Design review of a nanobody against a Zooshikella HEAT repeat protein

The target is a HEAT repeat domain-containing protein from Zooshikella, possibly a single domain of it.

Target sequence: MLLADSLAESDWNKLKKIWTIKNISWQRRFADVLSAVDSPSACTVLIDMLYSDNDEVLEEVVDSLHSILQSNIHKFSLTNSQRDKLSSFLKRCGRLYKPKVELLLSSSN

Starting nanobody, numbered sequentially along the chain: EVQLVESGGGLVQAGESLRLSCAASGSIASDALFGWYRQPPGKQREGVAAIDEYDEAYYAESVKGRFAISKANAKNTVYLQMNSLRPEDTAVYYCKVQSPSGPYWGQGTQVTVSS

Predicted complex (target, then binder):
């Protein structure tokens, strides 16, 4: 459950390199867990997961980033490339995700 | 800008081997993460292997022991050696490089493994 709470920086660097080769179920659970970790490194990994080609993973990532934004625990910004990814997802995502994506786009400085 | 060109795909029989190459050009970060991904027919693209700036390789469970990723830094070229190929390895294989400005993808090369 709390697999990320006590990780060293080298562990985070490895996770940033391997999450894309884990299966979709793992990636979704990973994104969910990252929203609960009070670590800049966890947030960085979660933001990198915006590059997923899988919409189910993107839904989870959006939920997790939205949760972080609403809790005000950690501030983050998105690159233009990441914002473009979110804008593309906004055009095809379900009704429940549209407000969350819109908030992320308006709040990412 | 980064450009990636895959080559080496083709039609092979189950149990045979194939070697894919990915030539990268442009402005590539020293800590770039290179990877191979594949999209099987009717499925979403999935990660296969990655290699980092320290030449440490990472593999999906479905290919461990059969595939080997390597790179030639002087040529900015990444290779995927695919051994003991199975029909389920049939897919379009894409090269990817992850950089701070985002990921760059090749156009893909078809690999078809017949039984």
């Amino acid at each position: 459950m709390l697999l990320a709470d006590s990780l060293a920086e080298s562990d985070w660097n490895k996770l940033k390199k391997i999450w894309t080769i884990k299966n979709i179920s793992w990636q979704r659970r990973f994104a969910d867990v990252l929203s609960a970790v009070d670590s800049p490194s966890a947030c960085t990994v979660l933001i990198d997961m915006l590059y997923s080609d899988n919409d189910e993973v993107l839904e989870e990532v959006v939920d997790s980033l939205h949760s972080i934004l609403q809790s005000n625990i950690h501030k983050f910004s998105l690159t233009n490339s990441q914002r473009d990814k979110l804008s593309s997802f906004l055009k095809r995502c379900g009704r429940l995700y549209k407000p969350k994506v819109e908030l992320l786009l308006s709040s990412s400085n | 800008e980064v450009q990636l060109v895959e080559s080496g795909g083709g039609l092979v029989q189950a149990g045979e081997s194939l070697r894919l190459s990915c030539a990268a050009s442009g402005s590539i970060a020293s800590d770039a993460l290179f990877g191979w991904y594949r999209q099987p027919p009717g499925k979403q693209r999935e990660g296969v292997a990655a290699i980092d700036e320290y030449d440490e390789a990472y593999y999906a469970e479905s290919v461990k022991g059969r595939f080997a990723i390597s790179k030639a830094n002087a040529k900015n070229t990444v290779y995927l050696q695919m051994n003991s190929l199975r029909p389920e390895d049939t897919a379009v294989y894409y090269c990817k490089v992850q950089s701070p400005s985002g990921p760059y993808w090749g156009q893909g090369t078809q690999v078809t493994v017949s039984s």

Every structure and outcome here reflects a computed view of the interface, and none is a laboratory result.

Variant 1. Grafting Pro100 to Gln onto the starting design leaves its predicted grip on the target about the same. In the binder's CDR3, the proline has no consistent partner, and the glutamine only grazes target Tyr51. The added amide finds no hydrogen bond, and the starting design remains the current lead.

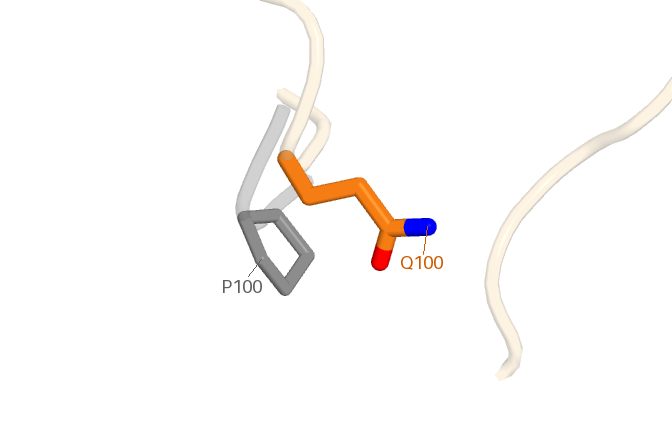
Pro100 to Gln, with no target residue near enough to draw; close-ups show the old side chain in gray, the new one in orange and target residues in blue. In every panel, a dashed line is a polar contact in that particular model; the description keeps to bonds found in a majority of the models.

Variant 2. The edit Tyr58 to Asp sharply weakens predicted affinity. This CDR2 tyrosine rests against Ile18 on a target helix, and with aspartate the binder has no reliable placement. A short, charged side chain is probably a poor substitute for a broad ring over a hydrophobic residue, even with target lysines nearby. The lead keeps Tyr58.

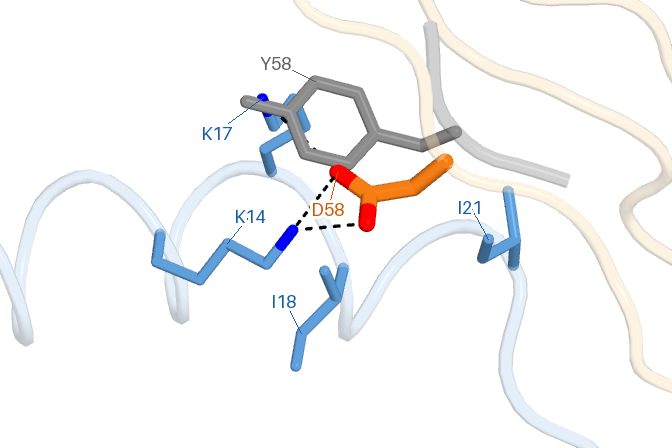
Tyr58 to Asp, with target Lys14, Lys17, Ile18 and Ile21.

Variant 3. Carrying Tyr59 to Ile and Gln98 to Lys, the binder is expected to attach more firmly. CDR2 position 59 only brushes target Ile21 with either residue. In CDR3, Gln98 has no lasting contact, whereas Lys98 forms a salt bridge with target Asp48 and a hydrogen bond to the backbone of target Lys16. These bonds make the long, positive lysine the likelier source of the gain, though the edits are not tested apart. Both enter the current lead.

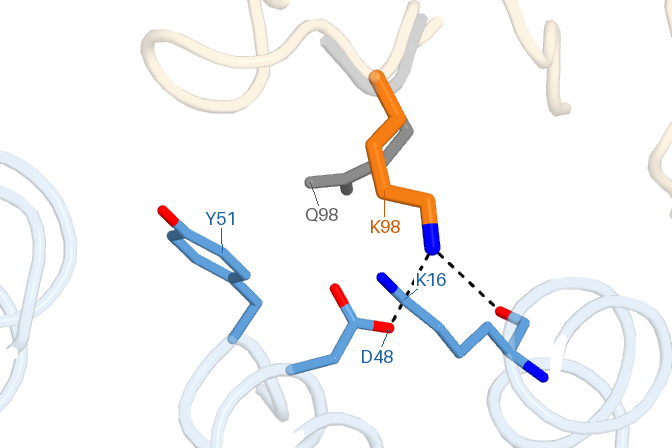
Gln98 to Lys, with target Lys16, Asp48 and Tyr51.

Variant 4. Adding Ala50 to Gly, Asp52 to Gly and Ser101 to Thr to the current lead greatly loosens its modelled grip. No dependable binding position emerges. In the lead, CDR2 Asp52 lies against target Lys17 and forms a salt bridge with it, while Ala50 and Ser101 only skim target Lys17 and Ser81, respectively. Losing the carboxylate is a plausible cause, and two glycines may also slacken CDR2. None of the three is kept.

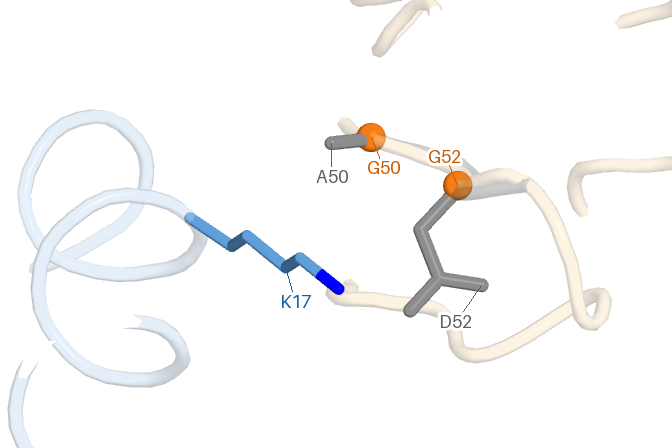
Asp52 to Gly and Ala50 to Gly beside target Lys17, with the variant laid onto the earlier design's pose.

Variant 5. Together, Leu33 to Glu, Tyr58 to Leu and Gly102 to Ser lower predicted affinity steeply. The binder's placement becomes uncertain. In the lead, Leu33 in CDR1 leans on target Lys17, Tyr58 covers target Lys17 and Ile18, and Gly102 in CDR3 lightly touches target Tyr51 and Ser81. Lysine has a hydrocarbon stem as well as a charged tip, and altering two residues around it may strip away nonpolar contact that glutamate cannot replace. The lead is unchanged.

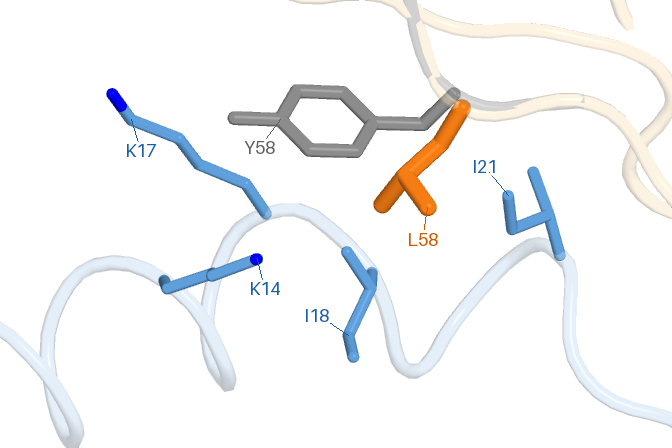
Tyr58 to Leu laid onto the earlier design's pose, with target Lys14, Lys17, Ile18 and Ile21.

Variant 6. With Leu33 to Met and Tyr58 to Gln, the binder is predicted to attach much less firmly. The edits replace the same two residues around target Lys17 and Ile18, and no convincing complex results. Methionine stays hydrophobic, but both new side chains are more flexible than the old ones and may form a less defined surface. Their separate effects are unknown here, and both are dropped.

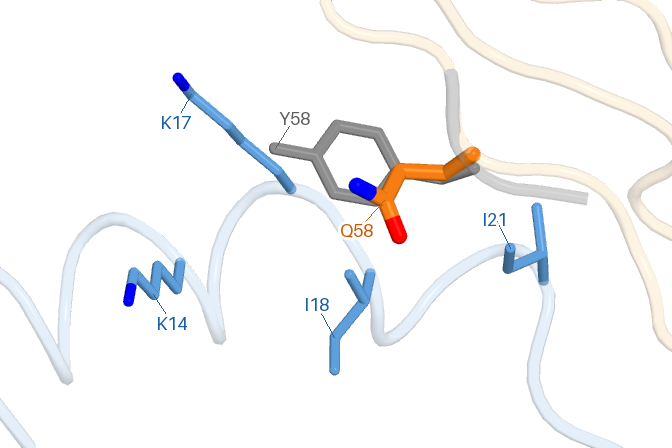
Tyr58 to Gln, with target Lys14, Lys17, Ile18 and Ile21.

Variant 7. Grafting Tyr54 to Arg, Ser101 to Glu and Pro103 to Asn onto the current lead improves its computed grip. CDR2 position 54 gives up a faint contact with target Lys17, and CDR3 position 101 gives up one with target Ser81. Asn103 sits against target Tyr51 as the proline does. In the framework, Tyr37 loses its hydrogen bond and packing with target Thr20, and Gln44 stops resting on target Asn54. These contacts do not explain the gain, but all three edits are carried forward.

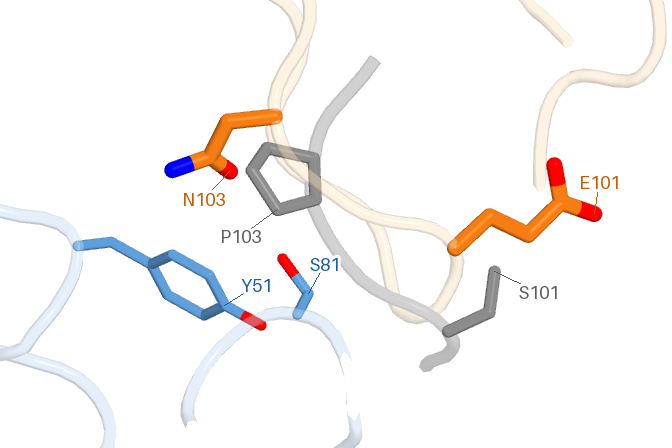
Pro103 to Asn and Ser101 to Glu, with target Tyr51 and Ser81.

Variant 8. The combination of Ile59 to Phe, Lys96 to Ile and Gly102 to His weakens predicted affinity by a wide margin. The variant has no well-defined position on the target. In the lead, these residues make only glancing contacts with target Ile21, Tyr51 and Ser81, respectively. Added bulk or the loss of a positive charge at the base of CDR3 could be responsible, but the contacts single out neither. The lead stands.

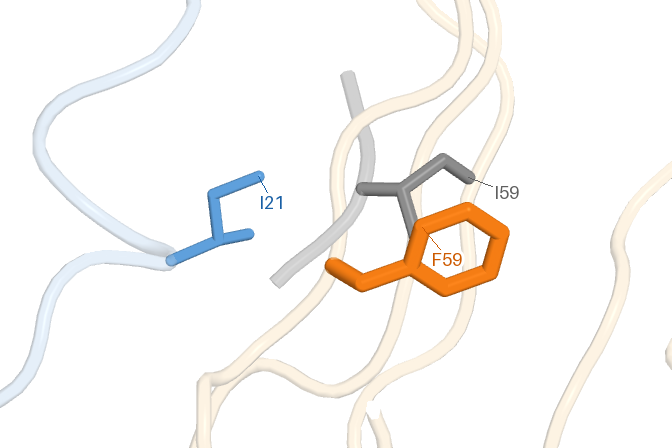
Ile59 to Phe, with target Ile21.

Variant 9. Carrying Lys96 to Asp and Lys98 to Arg, the binder is expected to hold far less firmly. Arg98 preserves the salt bridge to target Asp48 and the hydrogen bond to the target's Lys16 backbone, and binder Tyr37 regains contact with target Thr20. Asp96 loses the lysine's slight touch on target Tyr51. Charge reversal near target Asp48 and Asp53 is a reasonable suspect, although the bulkier arginine could contribute. Both lysines stay.

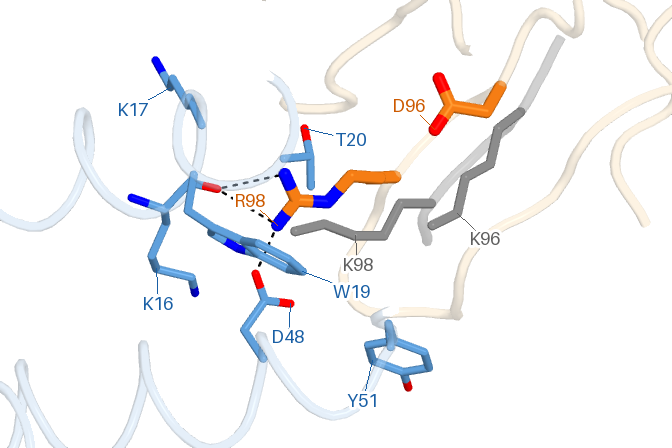
Lys98 to Arg and Lys96 to Asp, with target Lys16, Lys17, Trp19, Thr20, Asp48 and Tyr51.

Variant 10. Introducing Ala50 to Leu, Asp52 to Glu and Asn103 to Thr greatly loosens the predicted grip. The complex can no longer be modelled with confidence. In the lead, Ala50 just reaches target Thr20 and Ile21, Asp52 pairs with target Lys17, and Asn103 meets target Tyr51. Leucine may crowd the helix, and glutamate may carry its charge too far for the same pairing. No one edit can be blamed, and none is retained.

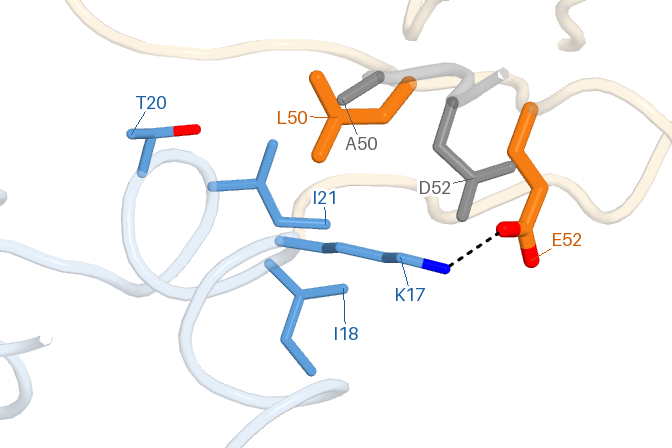
Ala50 to Leu and Asp52 to Glu, with target Lys17, Ile18, Thr20 and Ile21.

Variant 11. On its own, Ala50 to Tyr sharply reduces predicted affinity. The alanine's light contact with target Thr20 and Ile21 gives way to an unresolved binding position. There is probably too little room against this helix for a ring, a reading that also fits the earlier leucine variant. Ala50 remains.

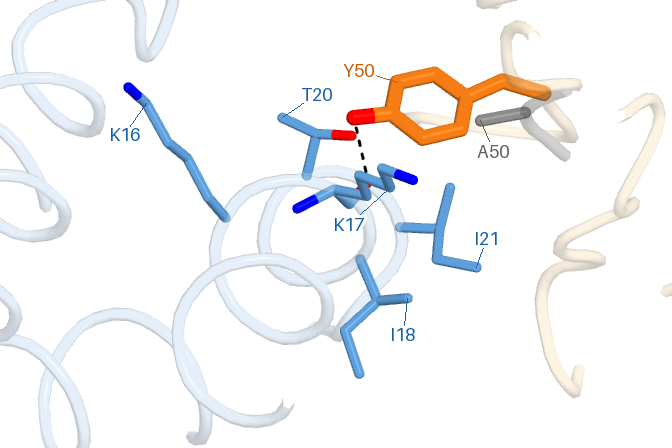
Ala50 to Tyr, with target Lys16, Lys17, Ile18, Thr20 and Ile21.

Variant 12. With Asn103 to Ala, the binder is predicted to attach much more firmly. Both residues lie against target Tyr51, but with alanine three other CDR3 residues engage it too. Lys96 hydrogen bonds to its backbone, Lys98 settles against it, and the backbone of Pro100 forms a hydrogen bond with it. A small methyl group seems to let the whole loop close around the tyrosine. This variant becomes the current lead.

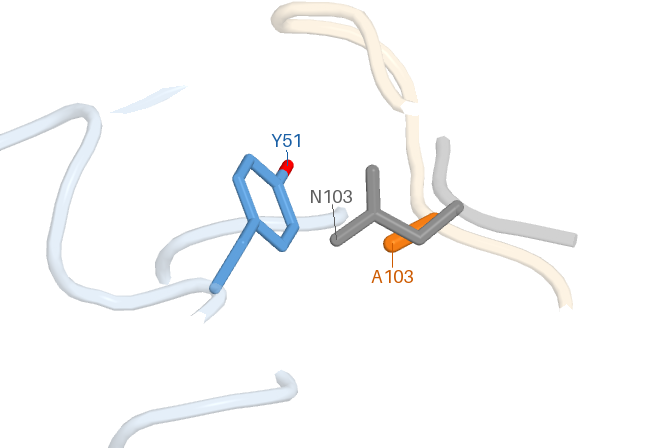
Asn103 to Ala, with target Tyr51.

Variant 13. Grafting Ile59 to Val onto the current lead leaves its modelled grip essentially unchanged. Either branched side chain only grazes target Ile21, so one carbon fewer appears to matter little at this edge of the interface. The lead keeps Ile59.

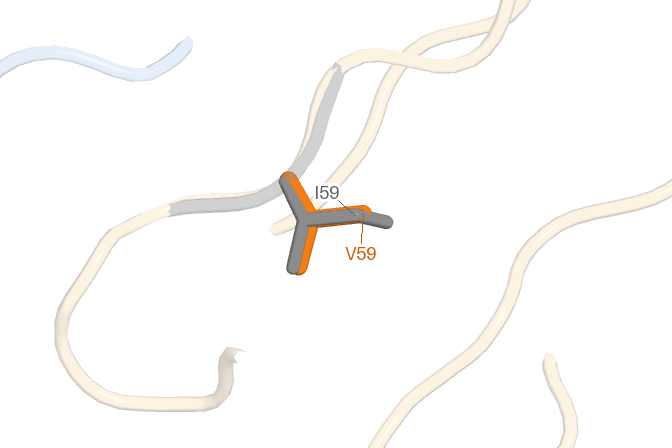
Ile59 to Val, with no target residue near enough to draw.

Variant 14. The set Pro100 to Ile, Gly102 to Ser and Ala103 to Leu weakens predicted affinity greatly. Pro100 makes backbone hydrogen bonds to target Tyr51 and Thr79, while Ile100 merely brushes them and target Gln82. Ser102 stays marginal and Leu103 still meets Tyr51, but binder Lys96 loses its bond to that residue's backbone. Losing proline's rigidity, adding bulk at 103, or both may unseat the loop. The edits are discarded.

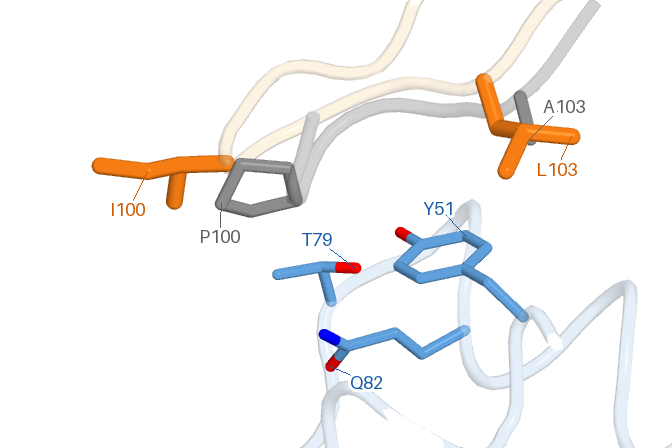
Pro100 to Ile and Ala103 to Leu, with target Tyr51, Thr79 and Gln82.

Variant 15. Carrying Leu33 to Thr, the binder is expected to attach far less firmly. Leucine presses against target Lys17, which the shorter, more polar threonine hardly reaches. This single edit suggests that a well-fitted nonpolar contact with the lysine matters, consistent with the earlier glutamate and methionine variants. Leu33 stays.

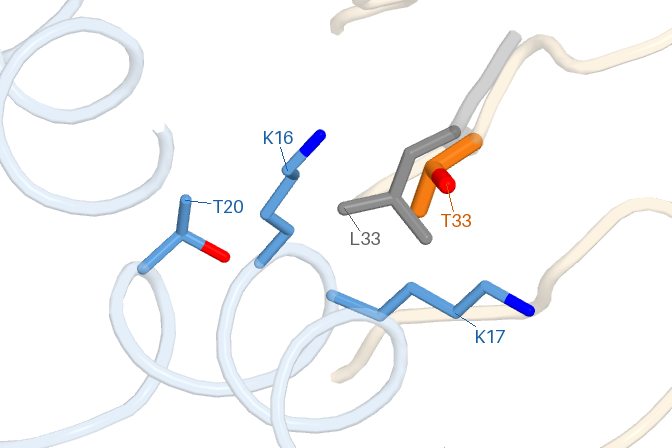
Leu33 to Thr, with target Lys16, Lys17 and Thr20.

Variant 16. Placing Tyr58 to Gln alone on the current lead loosens its predicted grip. Glutamine still lies against target Lys17 and Ile18, but the binder's Glu53 in CDR2 loses its salt bridge to Lys17. The ring may help hold the lysine where the acidic residues can reach it. The loss is smaller than in variant 6, which has a different parent and also changes Leu33. Tyr58 is retained.

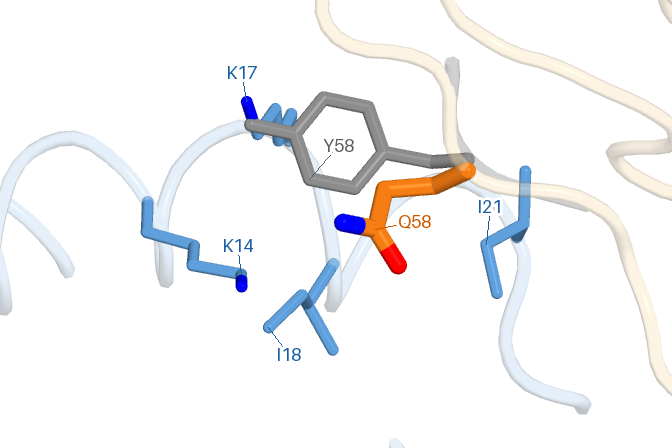
Tyr58 to Gln, with target Lys14, Lys17, Ile18 and Ile21.

Variant 17. Pairing Lys98 to His with Ala103 to Asp lowers predicted affinity steeply. The binder shifts to a different pose. Lys98 in the lead bonds to target Asp48 and the Lys16 backbone and lies along target Trp19 and Tyr51. His98 instead rests on target Arg29 and Val33, with a backbone hydrogen bond to Arg29. Asp103 leaves Tyr51 and ends up near the like charge of target Asp32. A shorter, mostly neutral histidine probably cannot replace the lysine anchor, and aspartate may suit Tyr51 poorly. Neither edit is kept.

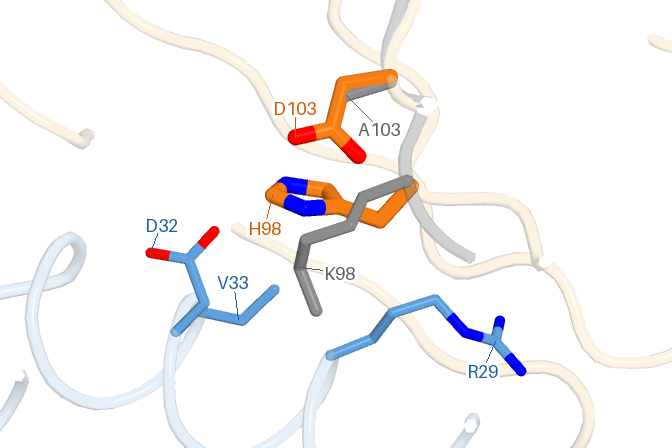
Lys98 to His and Ala103 to Asp, with target Arg29, Asp32 and Val33 and the old binder laid onto the new pose.

Variant 18. With Gly102 to Tyr, the binder is predicted to hold about as firmly as before. Both residues only skim target Tyr51 and Ser81, so the ring seems to find room without adding useful contact. Bulk here is therefore an unlikely explanation for variants 5, 8 and 14. The lead keeps Gly102.

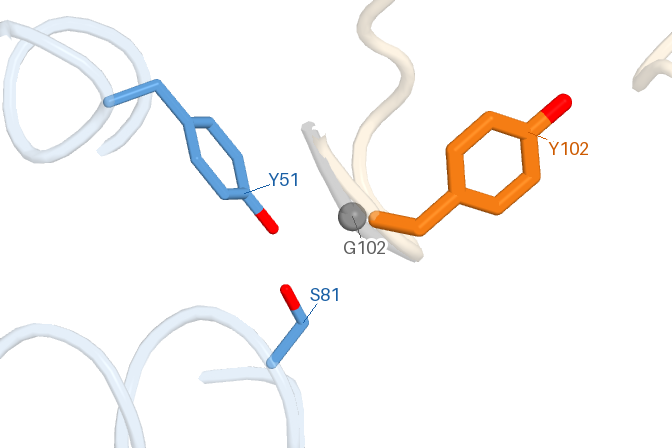
Gly102 to Tyr, with target Tyr51 and Ser81.

Variant 19. Grafting Pro100 to Glu and Ala103 to Pro onto the current lead greatly loosens its computed grip. Glu100 retains only a faint touch on target Thr79 in place of the backbone hydrogen bonds. Pro103 still meets target Tyr51, but binder Lys96 loses its bond there, Lys98 lifts off that tyrosine, and framework Trp105 parts from target Asp53. Binder Tyr37 recovers its hydrogen bond and packing with target Thr20, evidently without compensating. Either edit could distort CDR3, and neither is adopted.

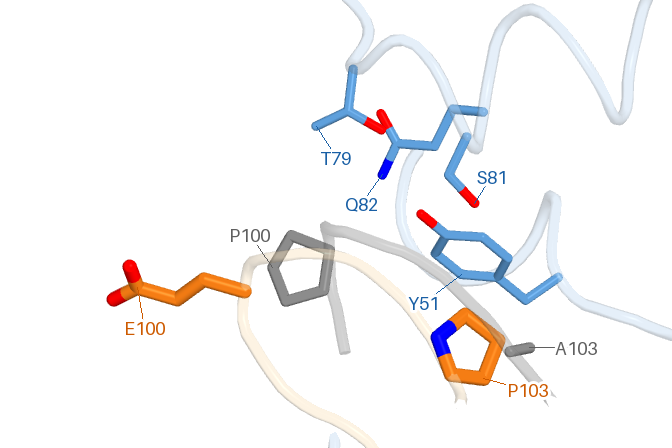
Pro100 to Glu and Ala103 to Pro, with target Tyr51, Thr79, Ser81 and Gln82.

The best design overall is variant 12, which has a confidently modelled interface and is predicted to bind far better than the start. Relative to the start, it carries Tyr54 to Arg, Tyr59 to Ile, Gln98 to Lys, Ser101 to Glu and Pro103 to Ala.

Final sequence: EVQLVESGGGLVQAGESLRLSCAASGSIASDALFGWYRQPPGKQREGVAAIDERDEAYIAESVKGRFAISKANAKNTVYLQMNSLRPEDTAVYYCKVKSPEGAYWGQGTQVTVSS

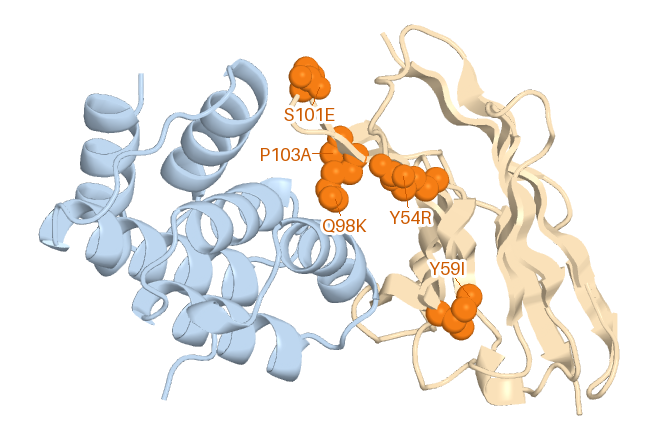
The whole final complex, with the target in pale blue, the binder in pale orange and side chains that differ from the start as orange spheres.

The predictions favor a binder that holds two patches. Around target Lys17 and Ile18, they favor hydrophobic Leu33 and aromatic Tyr58 for packing, acidic Asp52 and Glu53 for salt bridges, and a small alanine at 50. Around target Asp48 and Tyr51, they favor a long, positive Lys98, a small, nonpolar Ala103, and Lys96 and Pro100 making hydrogen bonds, though only position 103 among these is tested alone in this arrangement. Framework Arg45 and Trp105 support that patch through a salt bridge and packing with target Asp53.

Binder positions 59 and 102 tolerate valine and tyrosine, respectively, and the Tyr37 contact with target Thr20 appears dispensable. The predictions argue against bulk at 50 and against shorter or polar replacements at 33 and 58. Less certainly, because the edits come in groups, they disfavor changing Asp52 or either CDR3 lysine, and replacing Pro100 or enlarging Ala103 once the loop is seated on target Tyr51.